A proline, set between a phenylalanine and a glycine in a glycine-rich loop, is the most distinctive residue of this site on the S1 RNA-binding domain-containing protein from Streptomyces qinzhouensis. The binder is a 118-residue nanobody. Every structure and binding outcome described here is computed rather than measured.

Target sequence: MPPPLTPRVMAVTTEPQSSEALKHFLNTLRAGEVRTGCVIRVEDREALVELDGFPGPGKALGRIPRGDLTRKAIGHPSEAVSVGQQLTFEVIAVD

Starting nanobody: QVQLQESGGGLVQPGGSLRLSCIASGRTFSIRAMGWFRQVPGKERTFVSGINWSGGSTYYVNSVKGRFTISRDRAKNTVYLQMNSLKPEDTAVYYCAASLKLSEDTYWGQGTQVTVSS

Co-folded model of the target and the binder:
Amino acid sequence: MPPPLTPRVMAVTTEPQSSEALKHFLNTLRAGEVRTGCVIRVEDREALVELDGFPGPGKALGRIPRGDLTRKAIGHPSEAVSVGQQLTFEVIAVD
Amino acid sequence: QVQLQESGGGLVQPGGSLRLSCIASGRTFSIRAMGWFRQVPGKERTFVSGINWSGGSTYYVNSVKGRFTISRDRAKNTVYLQMNSLKPEDTAVYYCAASLKLSEDTYWGQGTQVTVSS
Repeated sequence: MPPPLTPRVMAVTTEPQSSEALKHFLNTLRAGEVRTGCVIRVEDREALVELDGFPGPGKALGRIPRGDLTRKAIGHPSEAVSVGQQLTFEVIAVD
Repeated sequence: QVQLQESGGGLVQPGGSLRLSCIASGRTFSIRAMGWFRQVPGKERTFVSGINWSGGSTYYVNSVKGRFTISRDRAKNTVYLQMNSLKPEDTAVYYCAASLKLSEDTYWGQGTQVTVSS
């Protein structure tokens, strides 16, 4: 059974001095997990999402490159997603 | 804007169980996520478990999976942490935390001590 394409996210620590709580949360993720989150910004070549389940401080962020947002060929990520949109996605890496 | 009050901590023997509760009050309609952190003296608070408020998805650090269960009662604005098979390494002050929609702020309870010792 061929797997459908799902949006794929790279979860990231955005700063070298991110809190230990955030680093710990991100270490609970594993590649291949399906998670949810909310689009917080749409950039030229990727969407930035906040992963659900981290109550703070800070935000657990991930990036979804344009080519991983949808199975359709698109020019800009805003063709597939909008700020505020809830997504289901597969974690592919934790940075 | 949101106040959090924990309860349920205490002293237990290894293998024992405790159930923590955290009641949220104030502007609770805006809650996005709630969860539990813990802190050992001399170290930063670390994430234990979280729950998405509307969808109910749950998250756990690996060291507690299978032993701890987070749940919520949205009508009572309450999150629970059922802690089973407790180990000495679970000894910490446990803090309830909440994040609100469209806010950078994190709200914290005062903490409740959990001590697992023979």

Numbering is sequential along each chain, with no antibody scheme. Target residues are labelled as such, and all others are the binder's. Each design is built on the current lead, the best so far, and its substitutions carry forward only if it takes the lead.

## Design 1

Of the starting nanobody and its Tyr59Asp/Thr106Tyr variant, the better predicted binder is the starting nanobody. The substitutions put a negative charge in CDR2 and an aromatic ring in CDR3. Neither molecule is placed reliably on the target, so contacts cannot explain the difference.

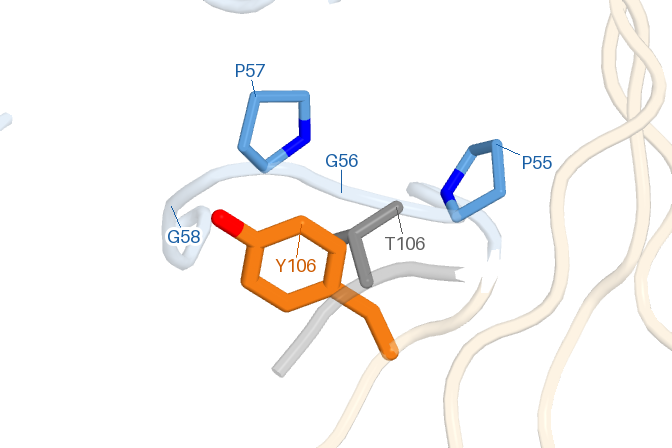
Thr106Tyr near target Pro55, Gly56 and Pro57, with the old side chain gray, the new one orange and target residues blue. The close-ups each come from a single predicted structure, whose polar contacts are dashed; the text goes by what most predictions agree on, which may be fewer bonds.

## Design 2

With Ala98Gly, the complex is predicted to form more readily, and this becomes the current lead. The nanobody now has a credible pose, in which Gly98 of CDR3 just grazes target Pro55. Removing the methyl group may give CDR3 the room or flexibility to settle against the target loop.

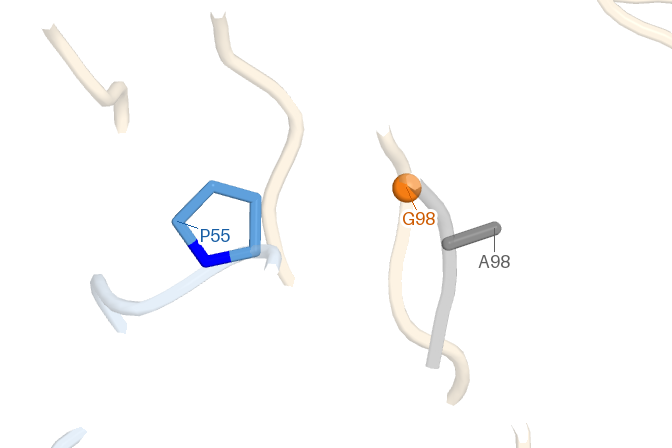
Ala98Gly beside target Pro55.

## Design 3

The binder bearing Phe29Ser/Asn52Thr far outperforms the current lead in prediction and replaces it. Position 29 in CDR1 has no consistent target contact before or after. In CDR2, Thr52 still rests against target Asp52 but lacks asparagine's hydrogen bond to target Thr36. These contacts do not explain the gain, and this design cannot divide the credit.

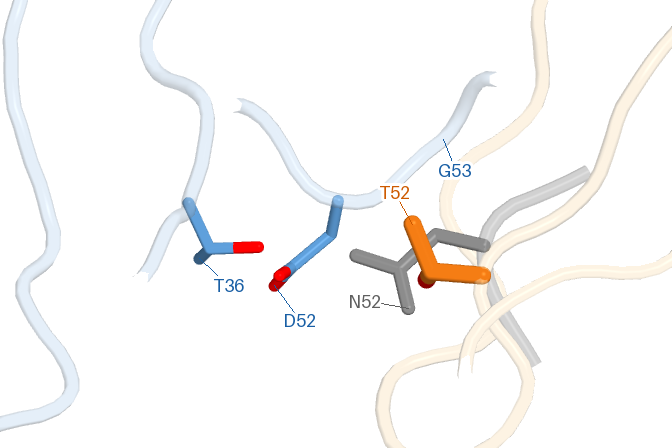
Asn52Thr with target Thr36, Asp52 and Gly53.

## Design 4

For Ala33Ile, the computed effect on binding is unfavorable. Ala33 in CDR1 lies against target Gly53 and Pro55, and isoleucine also reaches target Asp52 and Phe54. New framework contacts appear, but Arg32 and Ser99 lose hydrogen bonds to the target backbone, suggesting that the added bulk shifts the fit.

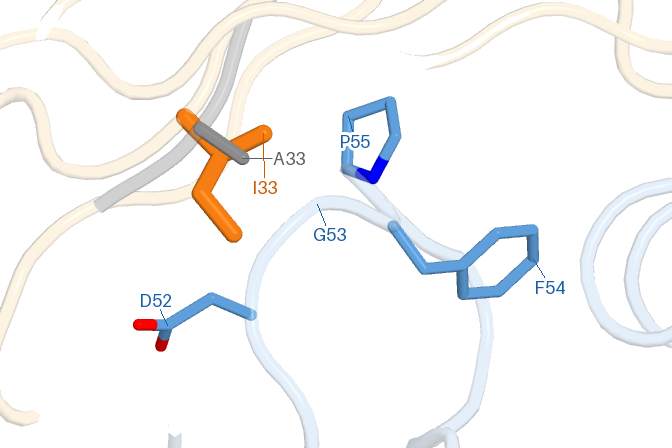
Ala33Ile with target Asp52 through Pro55.

## Design 5

Gly50Lys/Tyr59Met greatly worsens predicted affinity. In the current lead's CDR2, Gly50 skims target Gly53 and Pro55, while Tyr59 nestles against target Phe25, Leu29, Arg35 and Gly53. The variant has no reliable pose. Lysine may crowd the loop, and methionine may replace the broad ring poorly.

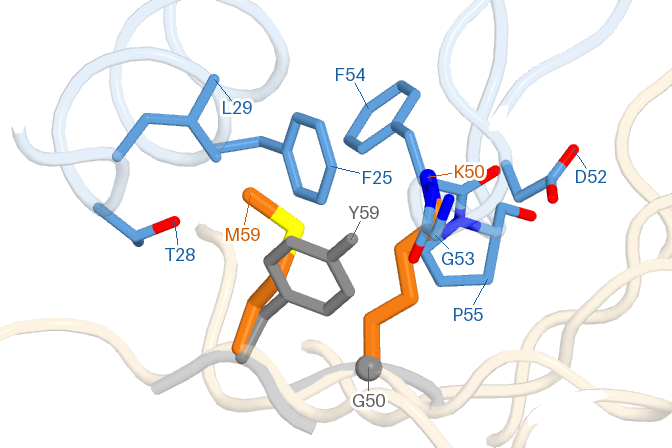
Gly50Lys/Tyr59Met overlaid on the earlier pose, with target Phe25, Leu29, Gly53 and Pro55.

## Design 6

In silico, Ala33Leu/Tyr59His should lower affinity sharply. Leu33 gains target Asp52 and Phe54 but leaves target Gly53. The smaller, more polar His59 touches only target Asp52 and Gly53, and elsewhere Ser99 loses its hydrogen bond. Crowding at position 33 and lost hydrophobic packing at 59 are both plausible causes.

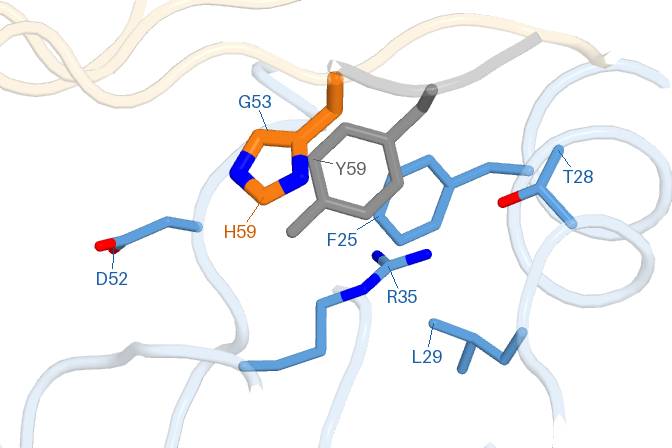
Tyr59His with target Phe25, Leu29, Arg35, Asp52 and Gly53.

## Design 7

Between the current lead and the Thr58Gln/Glu104Trp variant, the lead is by far the better predicted binder. Position 58 in CDR2 loses its backbone hydrogen bond to target Arg35. In CDR3, Trp104 trades a salt bridge with target Lys59 for packing against target Ile40 and Lys59. Phe37 and Ser99 also lose loop contacts, so either substitution may disturb the wider fit.

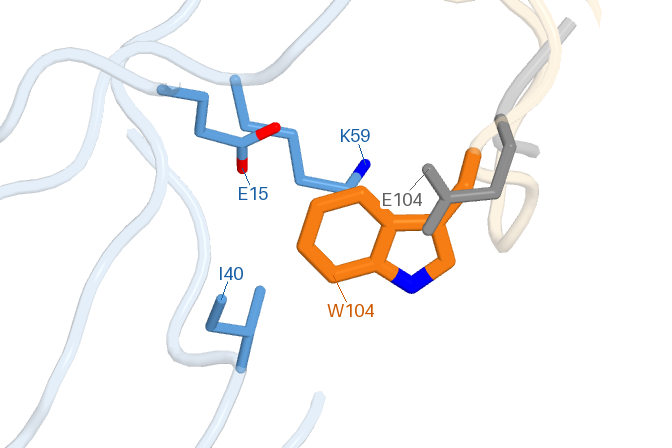
Glu104Trp with target Glu15, Ile40 and Lys59.

## Design 8

If the binder undergoes Ala33Ser/Thr52Asn, its complex is expected to form less readily. Ser33 adds a hydrogen bond to the backbone of target Gly53, and Asn52 bonds to target Thr36 and Asp52. However, Phe47 leaves target Pro55 and Ser99 loses its hydrogen bond. The new polar contacts may not repay those losses and the cost of shedding water.

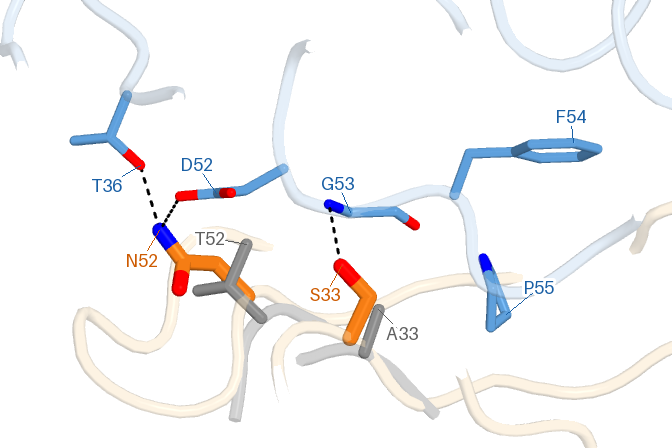
Ala33Ser/Thr52Asn with target Thr36 and Asp52 through Pro55.

## Design 9

The binder bearing Ala33Ile/Glu104Tyr falls far short of the current lead in prediction. Ile33 again spreads across the target loop, and Arg32 again loses its hydrogen bond to the backbone of target Leu51. Tyr104 touches target Lys59 without pairing charges. Ala33Ile is unfavorable alone, and tyrosine may add to the penalty.

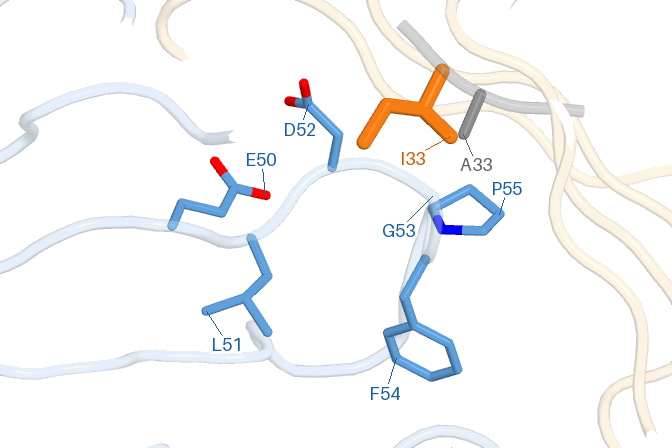
Ala33Ile with target Glu50 through Pro55.

## Design 10

The predicted verdict on Thr58Ile/Ser99Pro is strongly unfavorable, and no dependable pose emerges. In the current lead, Thr58 bonds to target Arg35, while Ser99 in CDR3 bonds to the backbone of target Phe54 and touches target Pro55. Proline cannot donate a hydrogen bond and stiffens the chain, making it a likely contributor, though Ile58 may also matter.

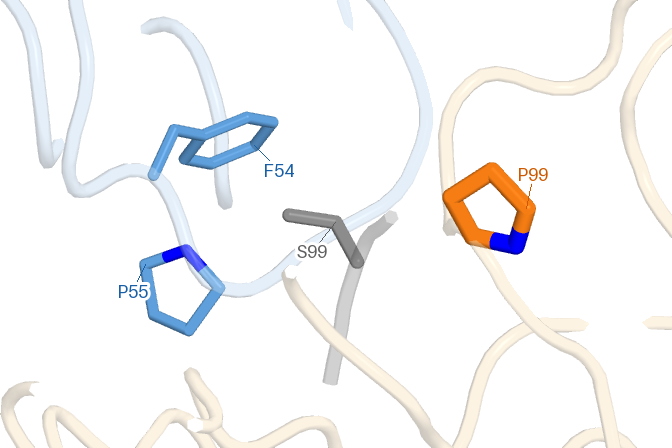
Ser99Pro with target Phe54 and Pro55.

## Design 11

Ser99Thr/Glu104Gly improves predicted affinity and becomes the current lead. Thr99, with a hydroxyl and an extra methyl group, keeps serine's contacts and also reaches target Gly56. Gly104 gives up the salt bridge to target Lys59, and Arg32 its hydrogen bond to target Leu51, so neither seems essential. Better packing at 99 or more flexibility at 104 could explain the gain.

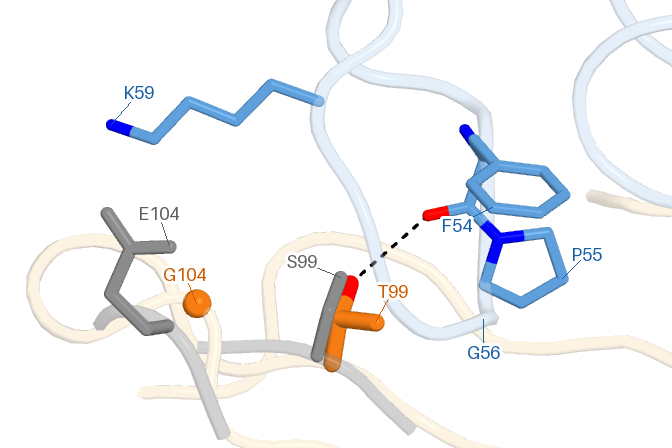
Ser99Thr/Glu104Gly with target Phe54, Pro55, Gly56 and Lys59.

## Design 12

In silico, Thr52Asn should lower affinity greatly. Asparagine adds a hydrogen bond to target Asp52, but Arg32 stops packing against that residue, and Thr58 and Asn62 lose their bonds to target Arg35 and Arg30, respectively. This isolated reversal suggests that threonine matters through the neighboring contacts it permits.

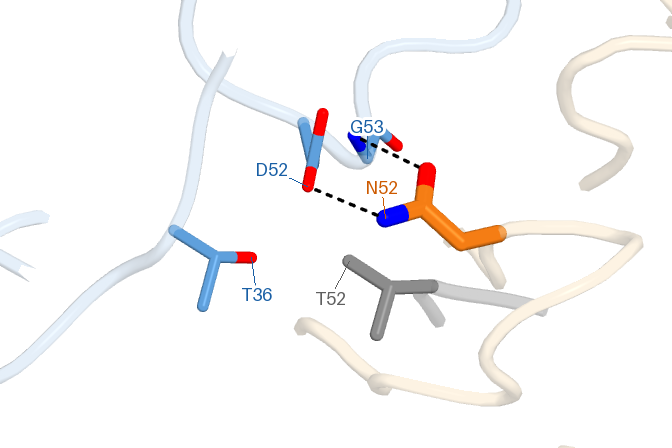
Thr52Asn with target Thr36, Asp52 and Gly53.

## Design 13

Of the current lead and the Arg32Val/Gly50Met variant, the lead is predicted to bind much better. Valine cannot reproduce the salt bridge from Arg32 in CDR1 to target Glu50, and methionine adds bulk where Gly50 approaches the loop. Either could explain why the variant cannot be placed with confidence.

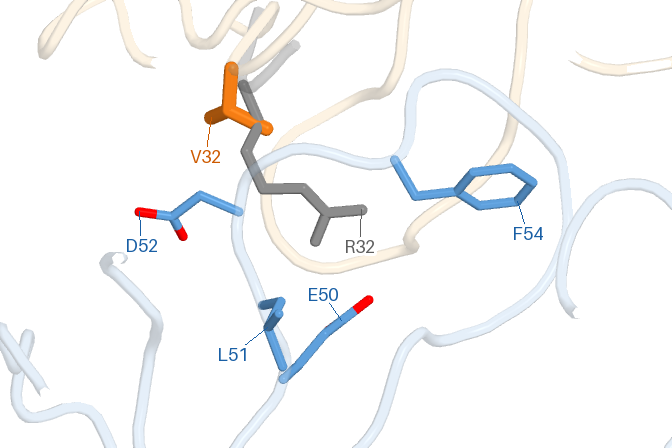
Arg32Val overlaid on the earlier pose, with target Glu50, Leu51, Asp52 and Phe54.

## Design 14

With Thr106Ile, the complex is predicted to form less readily. Both side chains lie against target Gly56 and Pro57, so the contacts leave the preference for threonine unexplained.

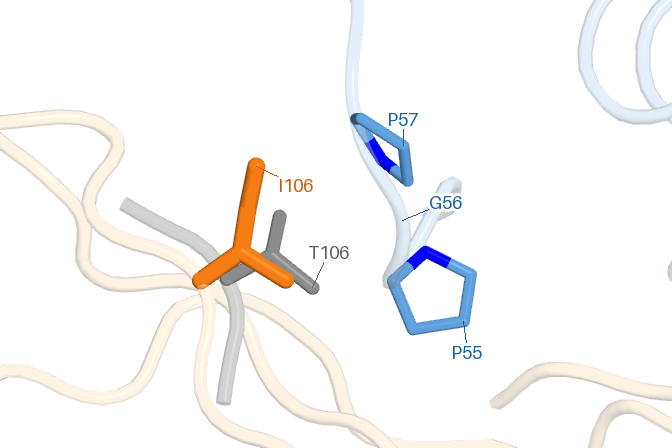
Thr106Ile with target Pro55, Gly56 and Pro57.

## Design 15

The binder bearing Thr52Asn/Thr99Ser is predicted to underperform the current lead by a wide margin. Asn52 still touches target Asp52, but Ser99 retains only target Pro55, and Thr58 loses its bond to target Arg35. Thr52Asn is very costly alone, so serine's share is uncertain.

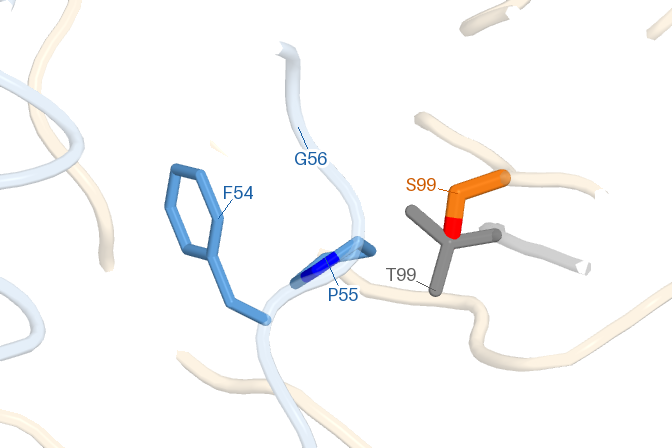
Thr99Ser with target Phe54, Pro55 and Gly56.

## Design 16

For Ala33Ser/Thr58Gly, the computed call on binding is unfavorable. Ser33 bonds to the backbone of target Gly53 but leaves target Pro55, while Gly58 loses the bond to target Arg35. That bond uses the binder's backbone, so glycine may act by loosening the chain. The two effects cannot be separated.

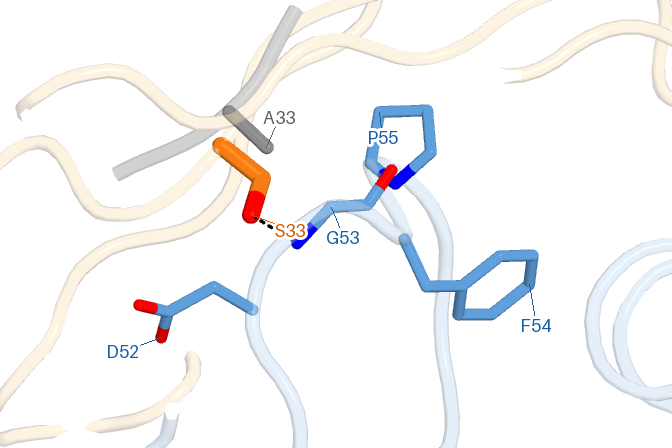
Ala33Ser with target Asp52 through Pro55.

## Design 17

Arg32Gln/Thr58Val worsens predicted affinity severely and leaves no trustworthy pose. Glutamine lacks the charge that pairs Arg32 with target Glu50. Valine keeps the shape of Thr58, beside target Arg35, but lacks its hydroxyl. Either loss may contribute.

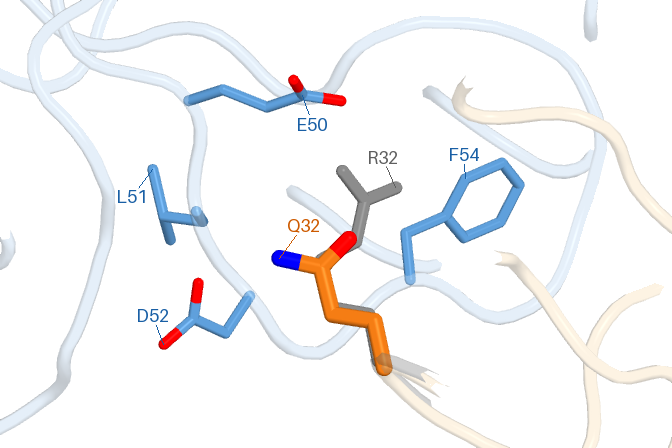
Arg32Gln overlaid on the earlier pose, with target Glu50, Leu51, Asp52 and Phe54.

## Design 18

In silico, Gly50Lys/Ile51Val should lower affinity steeply, and the variant's placement is uncertain. Both original CDR2 residues only brush target Gly53, with Gly50 also close to target Pro55. Every design with a long side chain at 50 loses its pose, which suggests too little room, although each carries a second substitution.

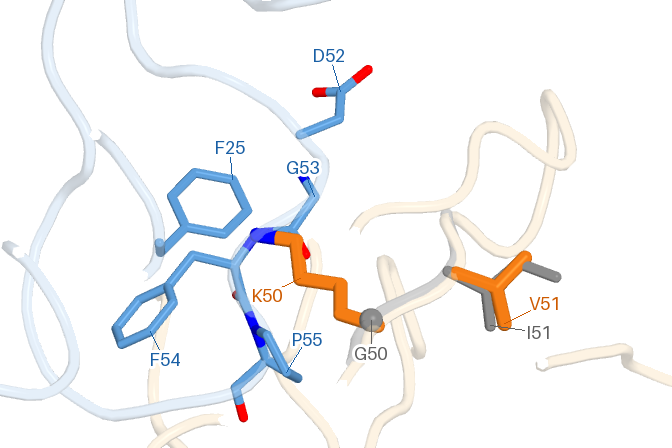
Gly50Lys/Ile51Val overlaid on the earlier pose, with target Phe25 and Asp52 through Pro55.

## Design 19

Between the current lead and the Thr52Ile variant, the lead is the far better predicted binder. Isoleucine keeps target Asp52 and adds target Gly53, but Thr58 and Thr99 lose their hydrogen bonds. Like asparagine, it is larger than threonine and may push its neighbors out of position.

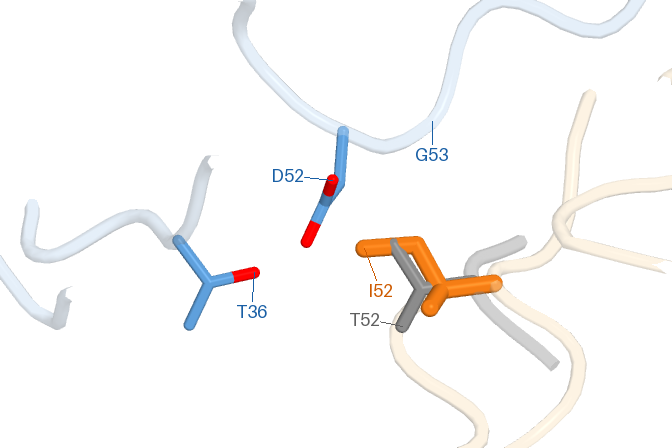
Thr52Ile with target Thr36, Asp52 and Gly53.

## What the target wants

The best overall is design 11, carrying Phe29Ser/Asn52Thr/Ala98Gly/Ser99Thr/Glu104Gly. It is predicted to bind far better than the start, with moderate confidence in its interface.

Final sequence: QVQLQESGGGLVQPGGSLRLSCIASGRTSSIRAMGWFRQVPGKERTFVSGITWSGGSTYYVNSVKGRFTISRDRAKNTVYLQMNSLKPEDTAVYYCAGTLKLSGDTYWGQGTQVTVSS

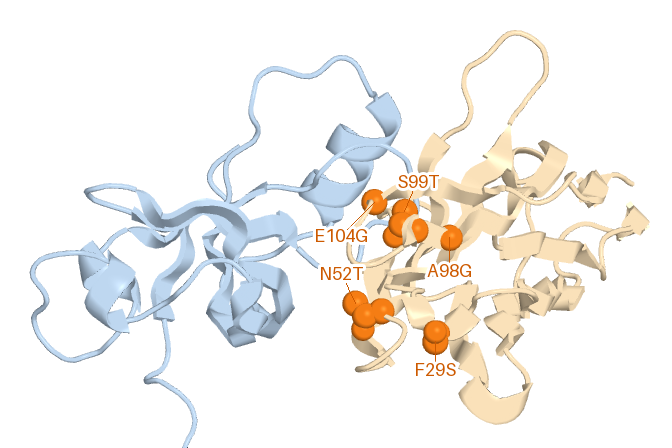
The final complex, with the target pale blue, the binder pale orange and side chains that differ from the start as orange spheres.

The predictions favor a close fit around the target loop from Asp52 to Pro57, with small residues at Ala33, Gly50 and Gly98 and threonines at 52, 99 and 106. Aromatic rings surround this center. Tyr59 covers target Phe25 and Leu29, while the untested framework residues Phe37, Phe47 and Trp108 meet the loop's prolines. The modelled polar anchors join Arg32 to target Glu50, the Thr58 backbone to target Arg35, Asn62 to target Arg30, and Thr99 to the backbone of target Phe54.

Single substitutions argue against isoleucine at 33, 52 or 106 and asparagine at 52. Paired ones argue, less directly, against bulk at 50, proline at 99, aromatics at 104, and replacing Arg32, Thr58 or Tyr59. Overall, the predictions favor preserving the fit around the loop over adding a local contact that disturbs it.